The target is a GIY-YIG domain-containing protein, and the binder is a nanobody.

Target sequence: MHYVYVLECADGSLYTGYTTDVERRVREHDAGEGAKYTRGRTPVELRHTEAYETKSAAMSREYEIKQFSRARKERLIE

Starting nanobody, numbered sequentially along the chain: QVQLVESGGGLVQVGGSLRLSCVVSGSISSLNTMGWYRQAPGKRREMVADILVGGTAFYAGSVKGRFTISRDNAKKTSYLQMNNVKPEDTGVYYCRLSGPEVYWGQGTQVTVSS

Computed backbone of the complex, before any changes:
């Protein structure tokens, strides 16, 4: 299963990513080992997930969400 | 059209247990994440629990060890088992379906009394 996820960082910024294992990836971000963007912005909170049967569908959606304005992303995360 | 209907809310004594159910109707992918959120009077709505299609669950720190989320994909239903409830668990509980579109239920009231 392929996931797109949205995290809220400690400074309130939002990070969108792709993974096959959401629990592992969230732990990596919290440890400062996830992404350059989230390093120094921990702890992170998982705010949104979407599941896809293919990597290509998940990555296409990840790209789409990365293009959203902050306001649009907020409708996904509530 | 997709509808989410919560049930099982009500009055429960401190330390007691309650089980909430959320049934999804309509044409929707079985891949959606199912979740439970709550809103207390005068507070913002907060995440309580999420469960992914694969069965991995995430919990707010305030409910870990007391609440358990589960799902039945065949019935399009999620459950929130609330054990050892506390006064701060009082609020309106909403089920949420997370995917490309986000869907919310109408909410079910949970009131914890001493």
């Amino acid at each position: 299963m392929h996931y797109v996820y949205v995290l809220e960082c400690a400074d309130g910024s939002l990070y969108t990513g792709y993974t096959t294992d959401v629990e592992r990836r969230v732990r990596e971000h919290d440890a400062g080992e996830g992404a350059k963007y989230t390093r120094g912005r921990t702890p992170v909170e998982l705010r949104h997930t979407e599941a896809y049967e293919t990597k290509s569908a998940a990555m296409s959606r990840e790209y789409e969400i990365k293009q959203f304005s902050r306001a649009r992303k907020e409708r996904l995360i509530e | 059209q997709v509808q989410l209907v919560e049930s099982g809310g009500g009055l429960v004594q401190v330390g007691g247990s309650l089980r909430l159910s959320c049934v999804v109707s309509g044409s929707i992918s079985s891949l959606n994440t199912m979740g439970w959120y709550r809103q207390a009077p005068g507070k913002r709505r907060e995440m309580v629990a999420d469960i992914l299609v694969g069965g991995t669950a995430f919990y707010a720190g305030s409910v870990k060890g007391r609440f358990t989320i589960s799902r039945d994909n065949a019935k399009k239903t999620s459950y929130l088992q609330m054990n050892n409830v506390k006064p701060e668990d009082t609020g309106v509980y909403y089920c949420r379906l997370s995917g490309p579109e986000v869907y919310w239920g109408q909410g079910t009231q949970v009131t914890v009394s001493s």

The structures and binding effects described here are all computational inferences, not observations.

### Design 1: position 96

The first change was R to D at position 96, in CDR3. In the starting design, the R96 side chain hydrogen-bonded to the backbone of the target's L76. The swap was computed to be strongly unfavorable, and the model gave no dependable placement for D96. Aspartate is shorter and reverses the charge, so it probably could not replace arginine here. The starting design remained the parent.

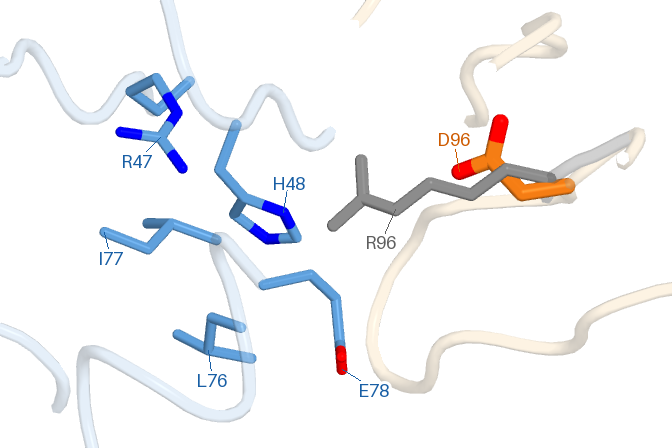
R to D at position 96, laid onto the earlier design's pose, with the old side chain gray, the new one orange and target residues R47, H48, L76, I77 and E78 blue. The close-ups each come from a single predicted structure, whose polar contacts are dashed; the description keeps to bonds found in a majority of the models.

### Design 2: positions 31, 52 and 96

Three changes came together: L to M at position 31, L to F at position 52 and R to H at position 96. L31, in CDR1, rested against the target's M1 and A51; L52, in CDR2, lay against Y3, V22 and T49; R96 held the L76 backbone. Together they were computed to be strongly unfavorable, with no reliable new contacts to read. Histidine is shorter than arginine, which may have cost the L76 bond, but the trio cannot be separated. The parent stayed.

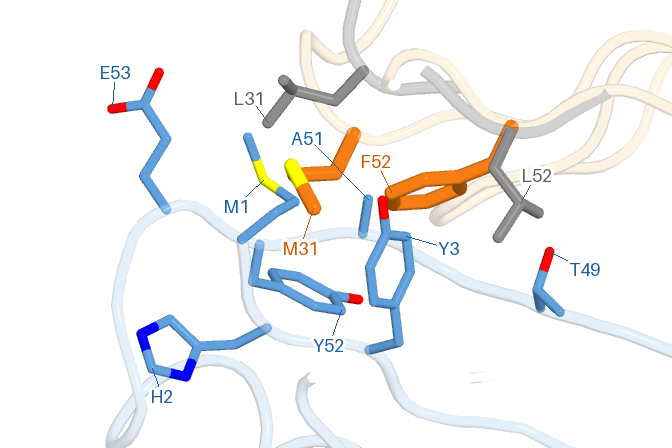
L to M at position 31 and L to F at position 52, laid onto the earlier design's pose, with target residues M1, H2, Y3, T49, A51, Y52 and E53.

### Design 3: positions 31, 56 and 99

This design combined L to I at position 31, T to L at position 56 and G to E at position 99. L31 covered M1 and A51, T56 sat against the target's E23, and G99 only grazed H48, T49 and E50. A strongly unfavorable effect was computed, and the pose was too uncertain to interpret. One possible cause is the new glutamate, which would bring negative charge toward the target's E50. Nothing was carried forward.

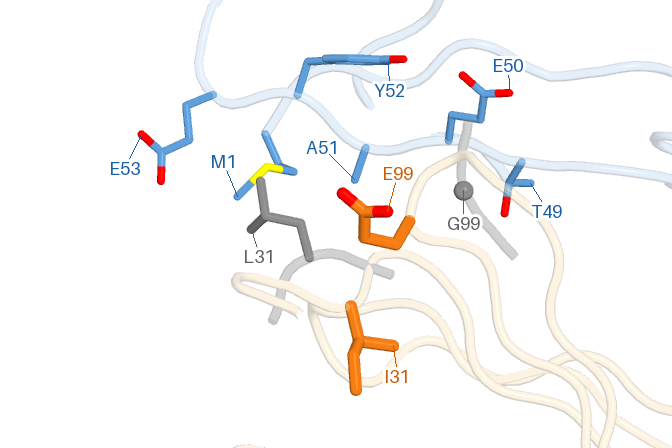
L to I at position 31 and G to E at position 99, laid onto the earlier design's pose, with target residues M1, T49, E50, A51, Y52 and E53.

### Design 4: positions 31, 58 and 100

Next came L to G at position 31, F to L at position 58 and P to V at position 100. L31 touched M1 and A51, F58 covered V22, E23 and L46, and P100 leaned on E50. The combination was computed to be strongly unfavorable, again without a trustworthy interface. Glycine has no side chain to replace leucine's greasy contact, which may have contributed. The parent was unchanged.

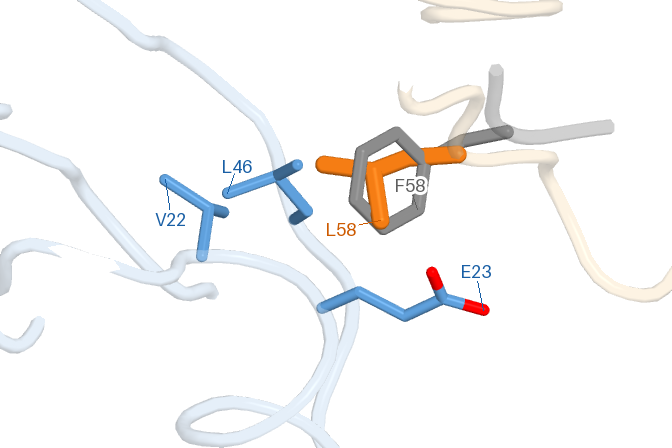
F to L at position 58, with target residues V22, E23 and L46.

### Design 5: positions 31, 52 and 99

Here the changes were L to I at position 31, L to V at position 52 and G to I at position 99. The parent's L31 met M1 and A51, L52 met Y3, V22 and T49, and G99 made only slight contact with H48, T49 and E50.

This set was computed to be unfavorable, though less severely than those before it. The binder shifted. I31 and I99 kept no steady contact, while V52 touched T49 and A51 but lost Y3 and V22. N32 gained contacts with E50 and the A51 backbone, and T33 swapped its bond to the T49 side chain for one to its backbone. T56 and P100 lost their contacts with E23 and E50. Valine's smaller size may explain part of the loss at position 52. The parent stood.

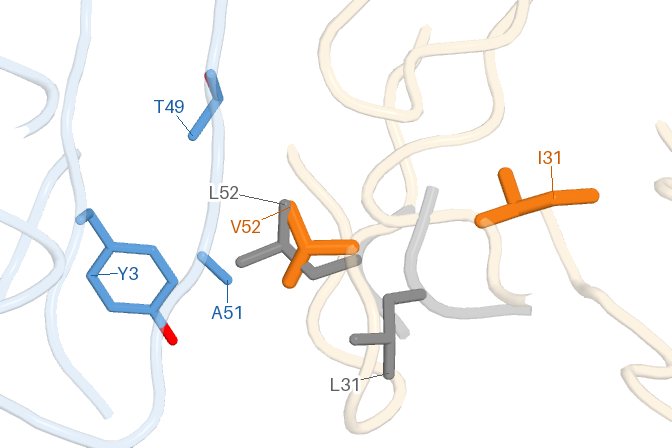
L to V at position 52 and L to I at position 31, with the old binder laid onto the new pose and target residues Y3, T49 and A51.

### Design 6: positions 31, 99 and 100

The parent took L to V at position 31, G to S at position 99 and P to K at position 100. These sites faced M1 and A51, the H48 to E50 stretch, and E50, respectively. The result was computed to be strongly unfavorable, and no new contact could be assigned with confidence. Lysine's charge should suit E50, so simple charge matching does not explain the outcome. The parent was kept.

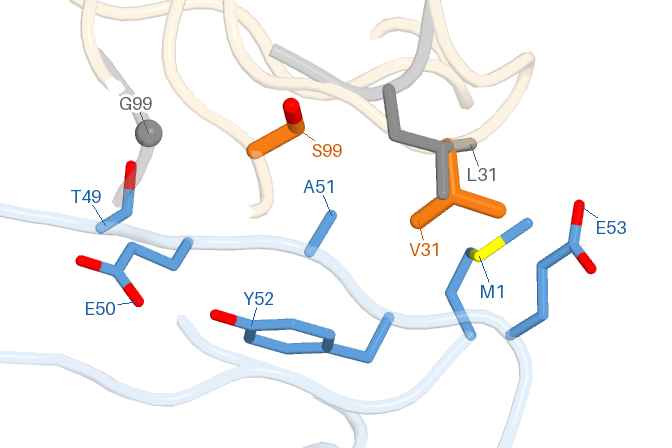
L to V at position 31 and G to S at position 99, with target residues M1, T49, E50, A51, Y52 and E53.

### Design 7: position 96

R to Q at position 96 was tested alone, again replacing the side chain that bonded to the L76 backbone. Glutamine was computed to be strongly unfavorable, and its placement was unclear. It is polar but shorter and uncharged, so polarity alone was probably not enough. R96 stayed in the parent.

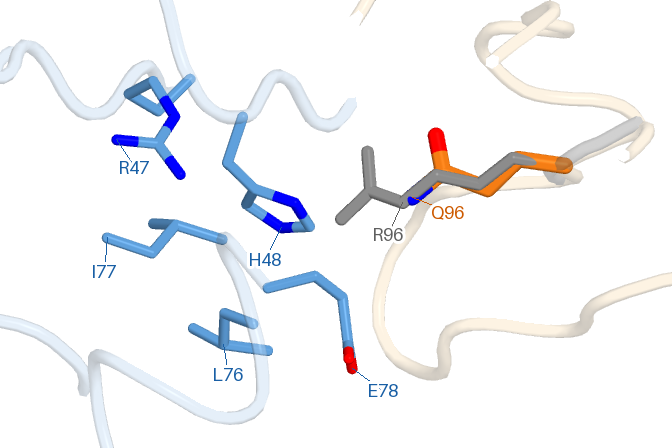
R to Q at position 96, laid onto the earlier design's pose, with target residues R47, H48, L76, I77 and E78.

### Design 8: positions 31, 33 and 58

This design joined L to M at position 31, T to E at position 33 and F to I at position 58. L31 met M1 and A51, T33 hydrogen-bonded to T49, and F58 covered V22, E23 and L46. The computed effect was strongly unfavorable, with no dependable pose. Glutamate put a negative charge where a small neutral residue had been, a plausible but unproven cause. No change was kept.

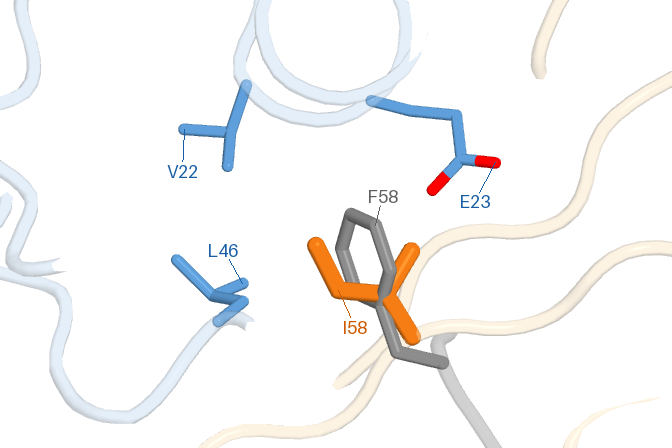
F to I at position 58, with target residues V22, E23 and L46.

### Design 9: position 58

F to I at position 58 was now made alone, at the CDR2 site facing V22, E23 and L46. It was computed to be favorable. I58 kept all three contacts. Elsewhere, Y37 bonded to the R47 backbone, R44 formed a salt bridge with E8, and the M47 backbone bonded to E45. Isoleucine stays greasy but is less bulky, which may have let the neighboring framework settle better. This design became the parent, with I58 carried forward.

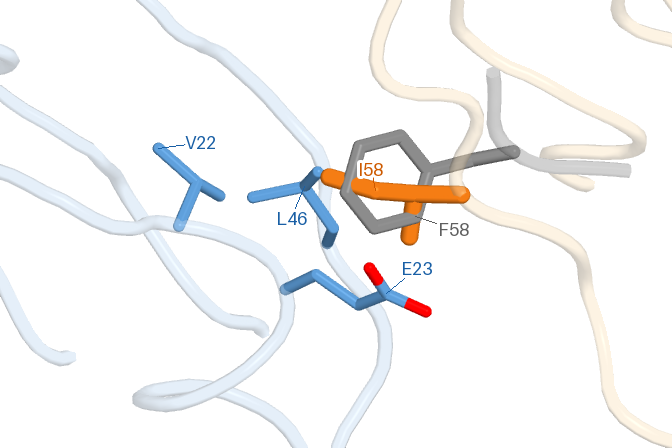
F to I at position 58, with target residues V22, E23 and L46.

### Design 10: positions 53, 98 and 100

On the new parent, V to P at position 53, S to D at position 98 and P to R at position 100 were combined. V53 touched M1, S98 bonded to H48 and the T49 backbone, and P100 leaned on E50. Together they were computed to be strongly unfavorable, and the new contacts could not be resolved. Arginine's charge should suit E50, so the cause remains open. The parent held.

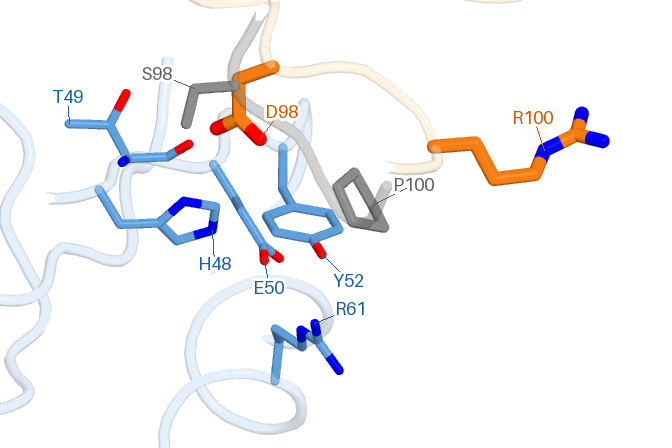
S to D at position 98 and P to R at position 100, laid onto the earlier design's pose, with target residues H48, T49, E50, Y52 and R61.

### Design 11: positions 50, 98 and 100

S to D at position 98 and P to R at position 100 returned, now with D to T at position 50. D50 had only brushed L46; S98 and P100 had the roles just described. This trio was computed to be favorable.

T50 settled against L46. D98 touched H48 and bonded to both the side chain and backbone of T49. R100 formed a salt bridge with E64, though it also lay near the like-charged R61. R96 gained a bond to the I77 backbone, while V53 lost M1 and V102 lost L76. The opposite charges of R100 and E64 probably helped. Compared with design 10, either the proline at 53 hurt or the threonine at 50 helped; the two cannot be told apart. All three changes entered the parent.

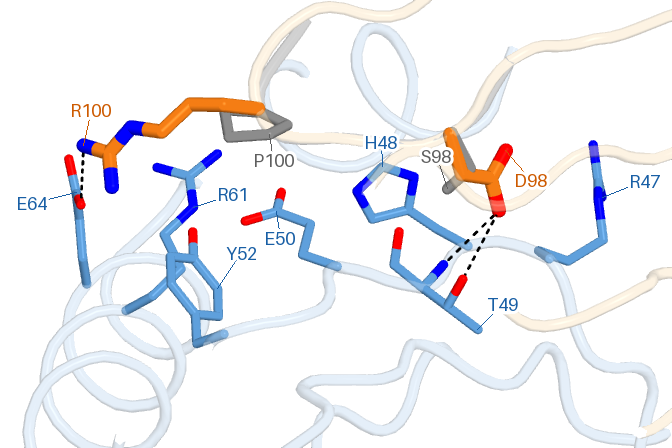
P to R at position 100 and S to D at position 98, with target residues R47, H48, T49, E50, Y52, R61 and E64.

### Design 12: positions 31, 52 and 96

The changes were L to Y at position 31, L to K at position 52 and R to Q at position 96. L31 met M1 and A51, and L52 met Y3 and V22. R96 now bonded to H48 and to the backbones of L76 and I77. A strongly unfavorable effect was computed, with no clear pose. Glutamine at 96 had already done as badly alone in the starting design, so it is a likely contributor. The parent remained.

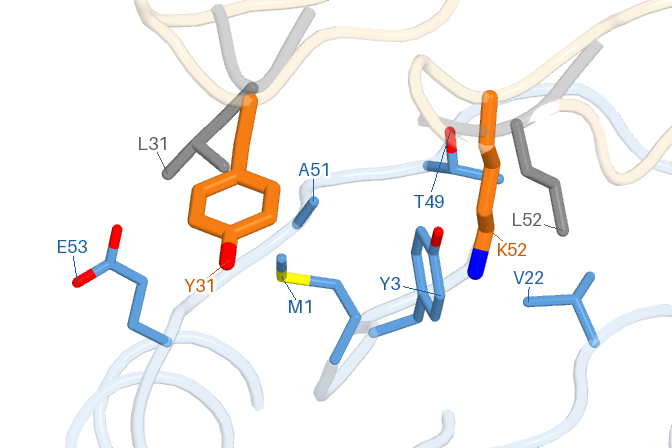
L to Y at position 31 and L to K at position 52, laid onto the earlier design's pose, with target residues M1, Y3, V22, T49, A51 and E53.

### Design 13: positions 31, 56 and 96

L to P at position 31, T to N at position 56 and R to H at position 96 were tried together. They replaced contacts with M1 and A51, with E23, and with the H48, L76 and I77 group. The design was computed to be strongly unfavorable, and its interface could not be read. Histidine's shorter reach is one possible reason. None of the three was adopted.

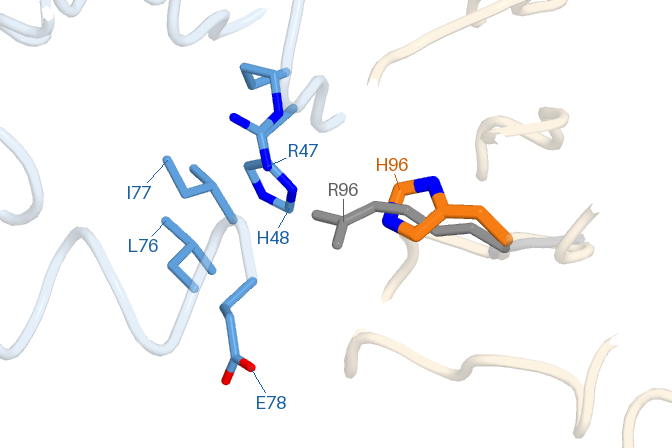
R to H at position 96, laid onto the earlier design's pose, with target residues R47, H48, L76, I77 and E78.

### Design 14: positions 31, 52 and 54

This design carried L to Y at position 31, L to F at position 52 and G to D at position 54. L31 touched M1 and A51, L52 touched Y3 and V22, and G54 grazed Y3. The set was computed to be unfavorable, by a more moderate margin.

Y31 kept M1 and gained contact and a hydrogen bond with E53, but lost A51. F52 kept its partners and added T49. D54 lost Y3, and I58 lost L46. The larger aromatic side chains may have disturbed the fit, since new contacts alone did not help. The parent stayed.

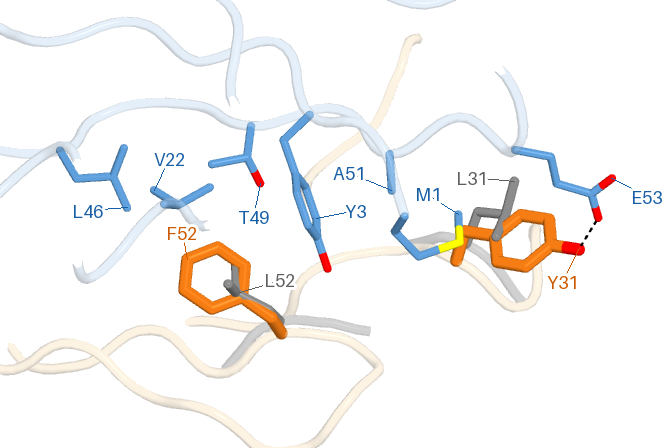
L to F at position 52 and L to Y at position 31, with target residues M1, Y3, V22, L46, T49, A51 and E53.

### Design 15: positions 58, 98 and 100

I to P at position 58, D to N at position 98 and R to K at position 100 all altered residues gained earlier. I58 covered V22, E23 and L46, D98 held H48 and T49, and R100 paired with E64. The outcome was computed to be unfavorable, though not drastically.

P58 lost V22. N98 kept H48 and the T49 backbone but lost the T49 side chain. K100 touched Y52 and R61 without the E64 salt bridge, and T50 lost L46. The missing charge pair probably mattered, though the changes were not tested separately. The parent was retained.

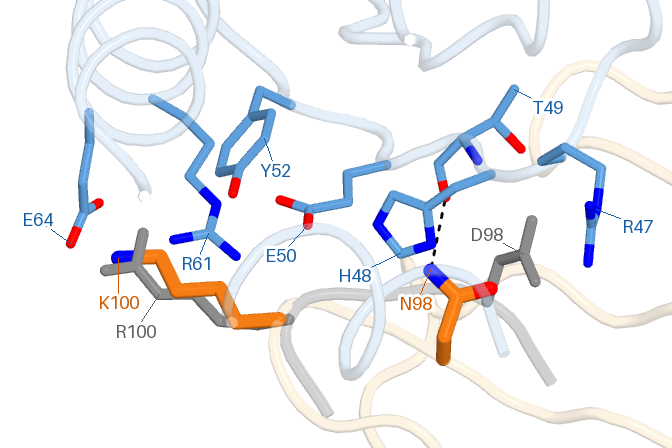
R to K at position 100 and D to N at position 98, with target residues R47, H48, T49, E50, Y52, R61 and E64.

### Design 16: positions 33, 52 and 53

The parent received T to A at position 33, L to P at position 52 and V to G at position 53. T33 hydrogen-bonded to T49, L52 met Y3 and V22, and V53 barely reached M1, Y3 and A51. The combination was computed to be favorable.

A33 gave up its bond and only grazed T49. P52 kept Y3 and V22 and added T49. The backbones of G53, G54 and G55 all bonded to Y3, and V102 regained L76. Glycine's lack of a side chain may have allowed the closer backbone approach. All three changes were accepted.

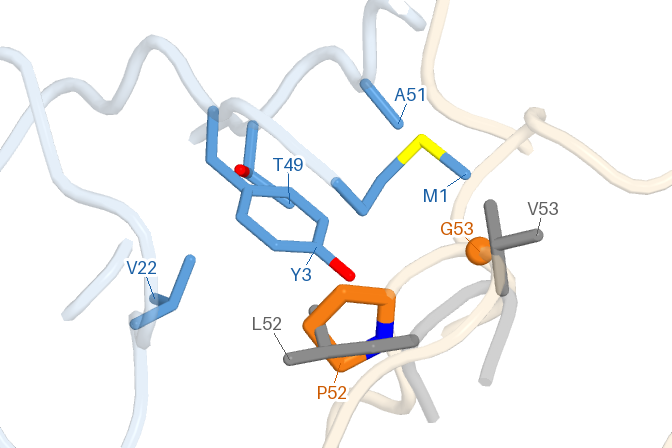
L to P at position 52 and V to G at position 53, with target residues M1, Y3, V22, T49 and A51.

### What this target wants from a binder

Design 16 was the best overall, and was predicted to be far better than the starting nanobody.

Final nanobody: QVQLVESGGGLVQVGGSLRLSCVVSGSISSLNAMGWYRQAPGKRREMVATIPGGGTAIYAGSVKGRFTISRDNAKKTSYLQMNNVKPEDTGVYYCRLDGREVYWGQGTQVTVSS

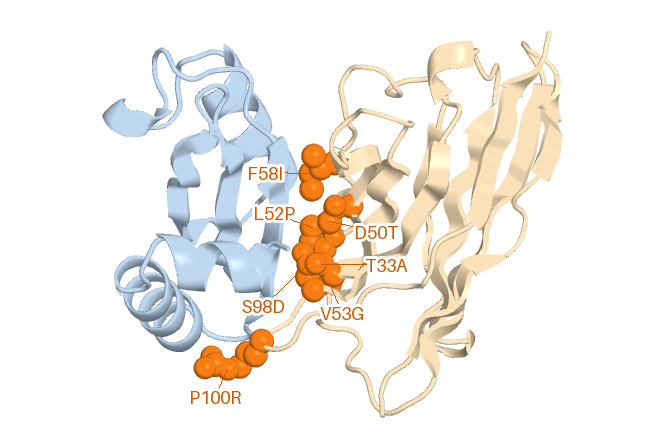
The whole final complex, with the target pale blue, the binder pale orange, and side chains that differ from the start shown as orange spheres.

The predictions favor arginine at 96 most clearly. It reaches H48 and the backbones of R47, L76, I77 and E78, and aspartate and glutamine each failed there alone. Histidine failed only in company.

Position 58 favors a compact, greasy isoleucine against V22, E23 and L46, the one gain seen from a single change. At 100, arginine suits E64, while D98 suits H48 and T49. Both come with a caution: they succeeded beside T50 but failed beside P53.

Around Y3, the predictions favor P52 and a glycine-rich loop at 53 to 55, although A33 arrived in the same step. Leucine at 31 is the safe choice against M1 and A51, since no design that replaced it improved, but it was never changed alone. The same doubt covers T56 and G99. The things to avoid are losing the positive charge at 96, placing negative charge near E50, and adding bulk to the loop beside Y3; the last two rest only on combined changes.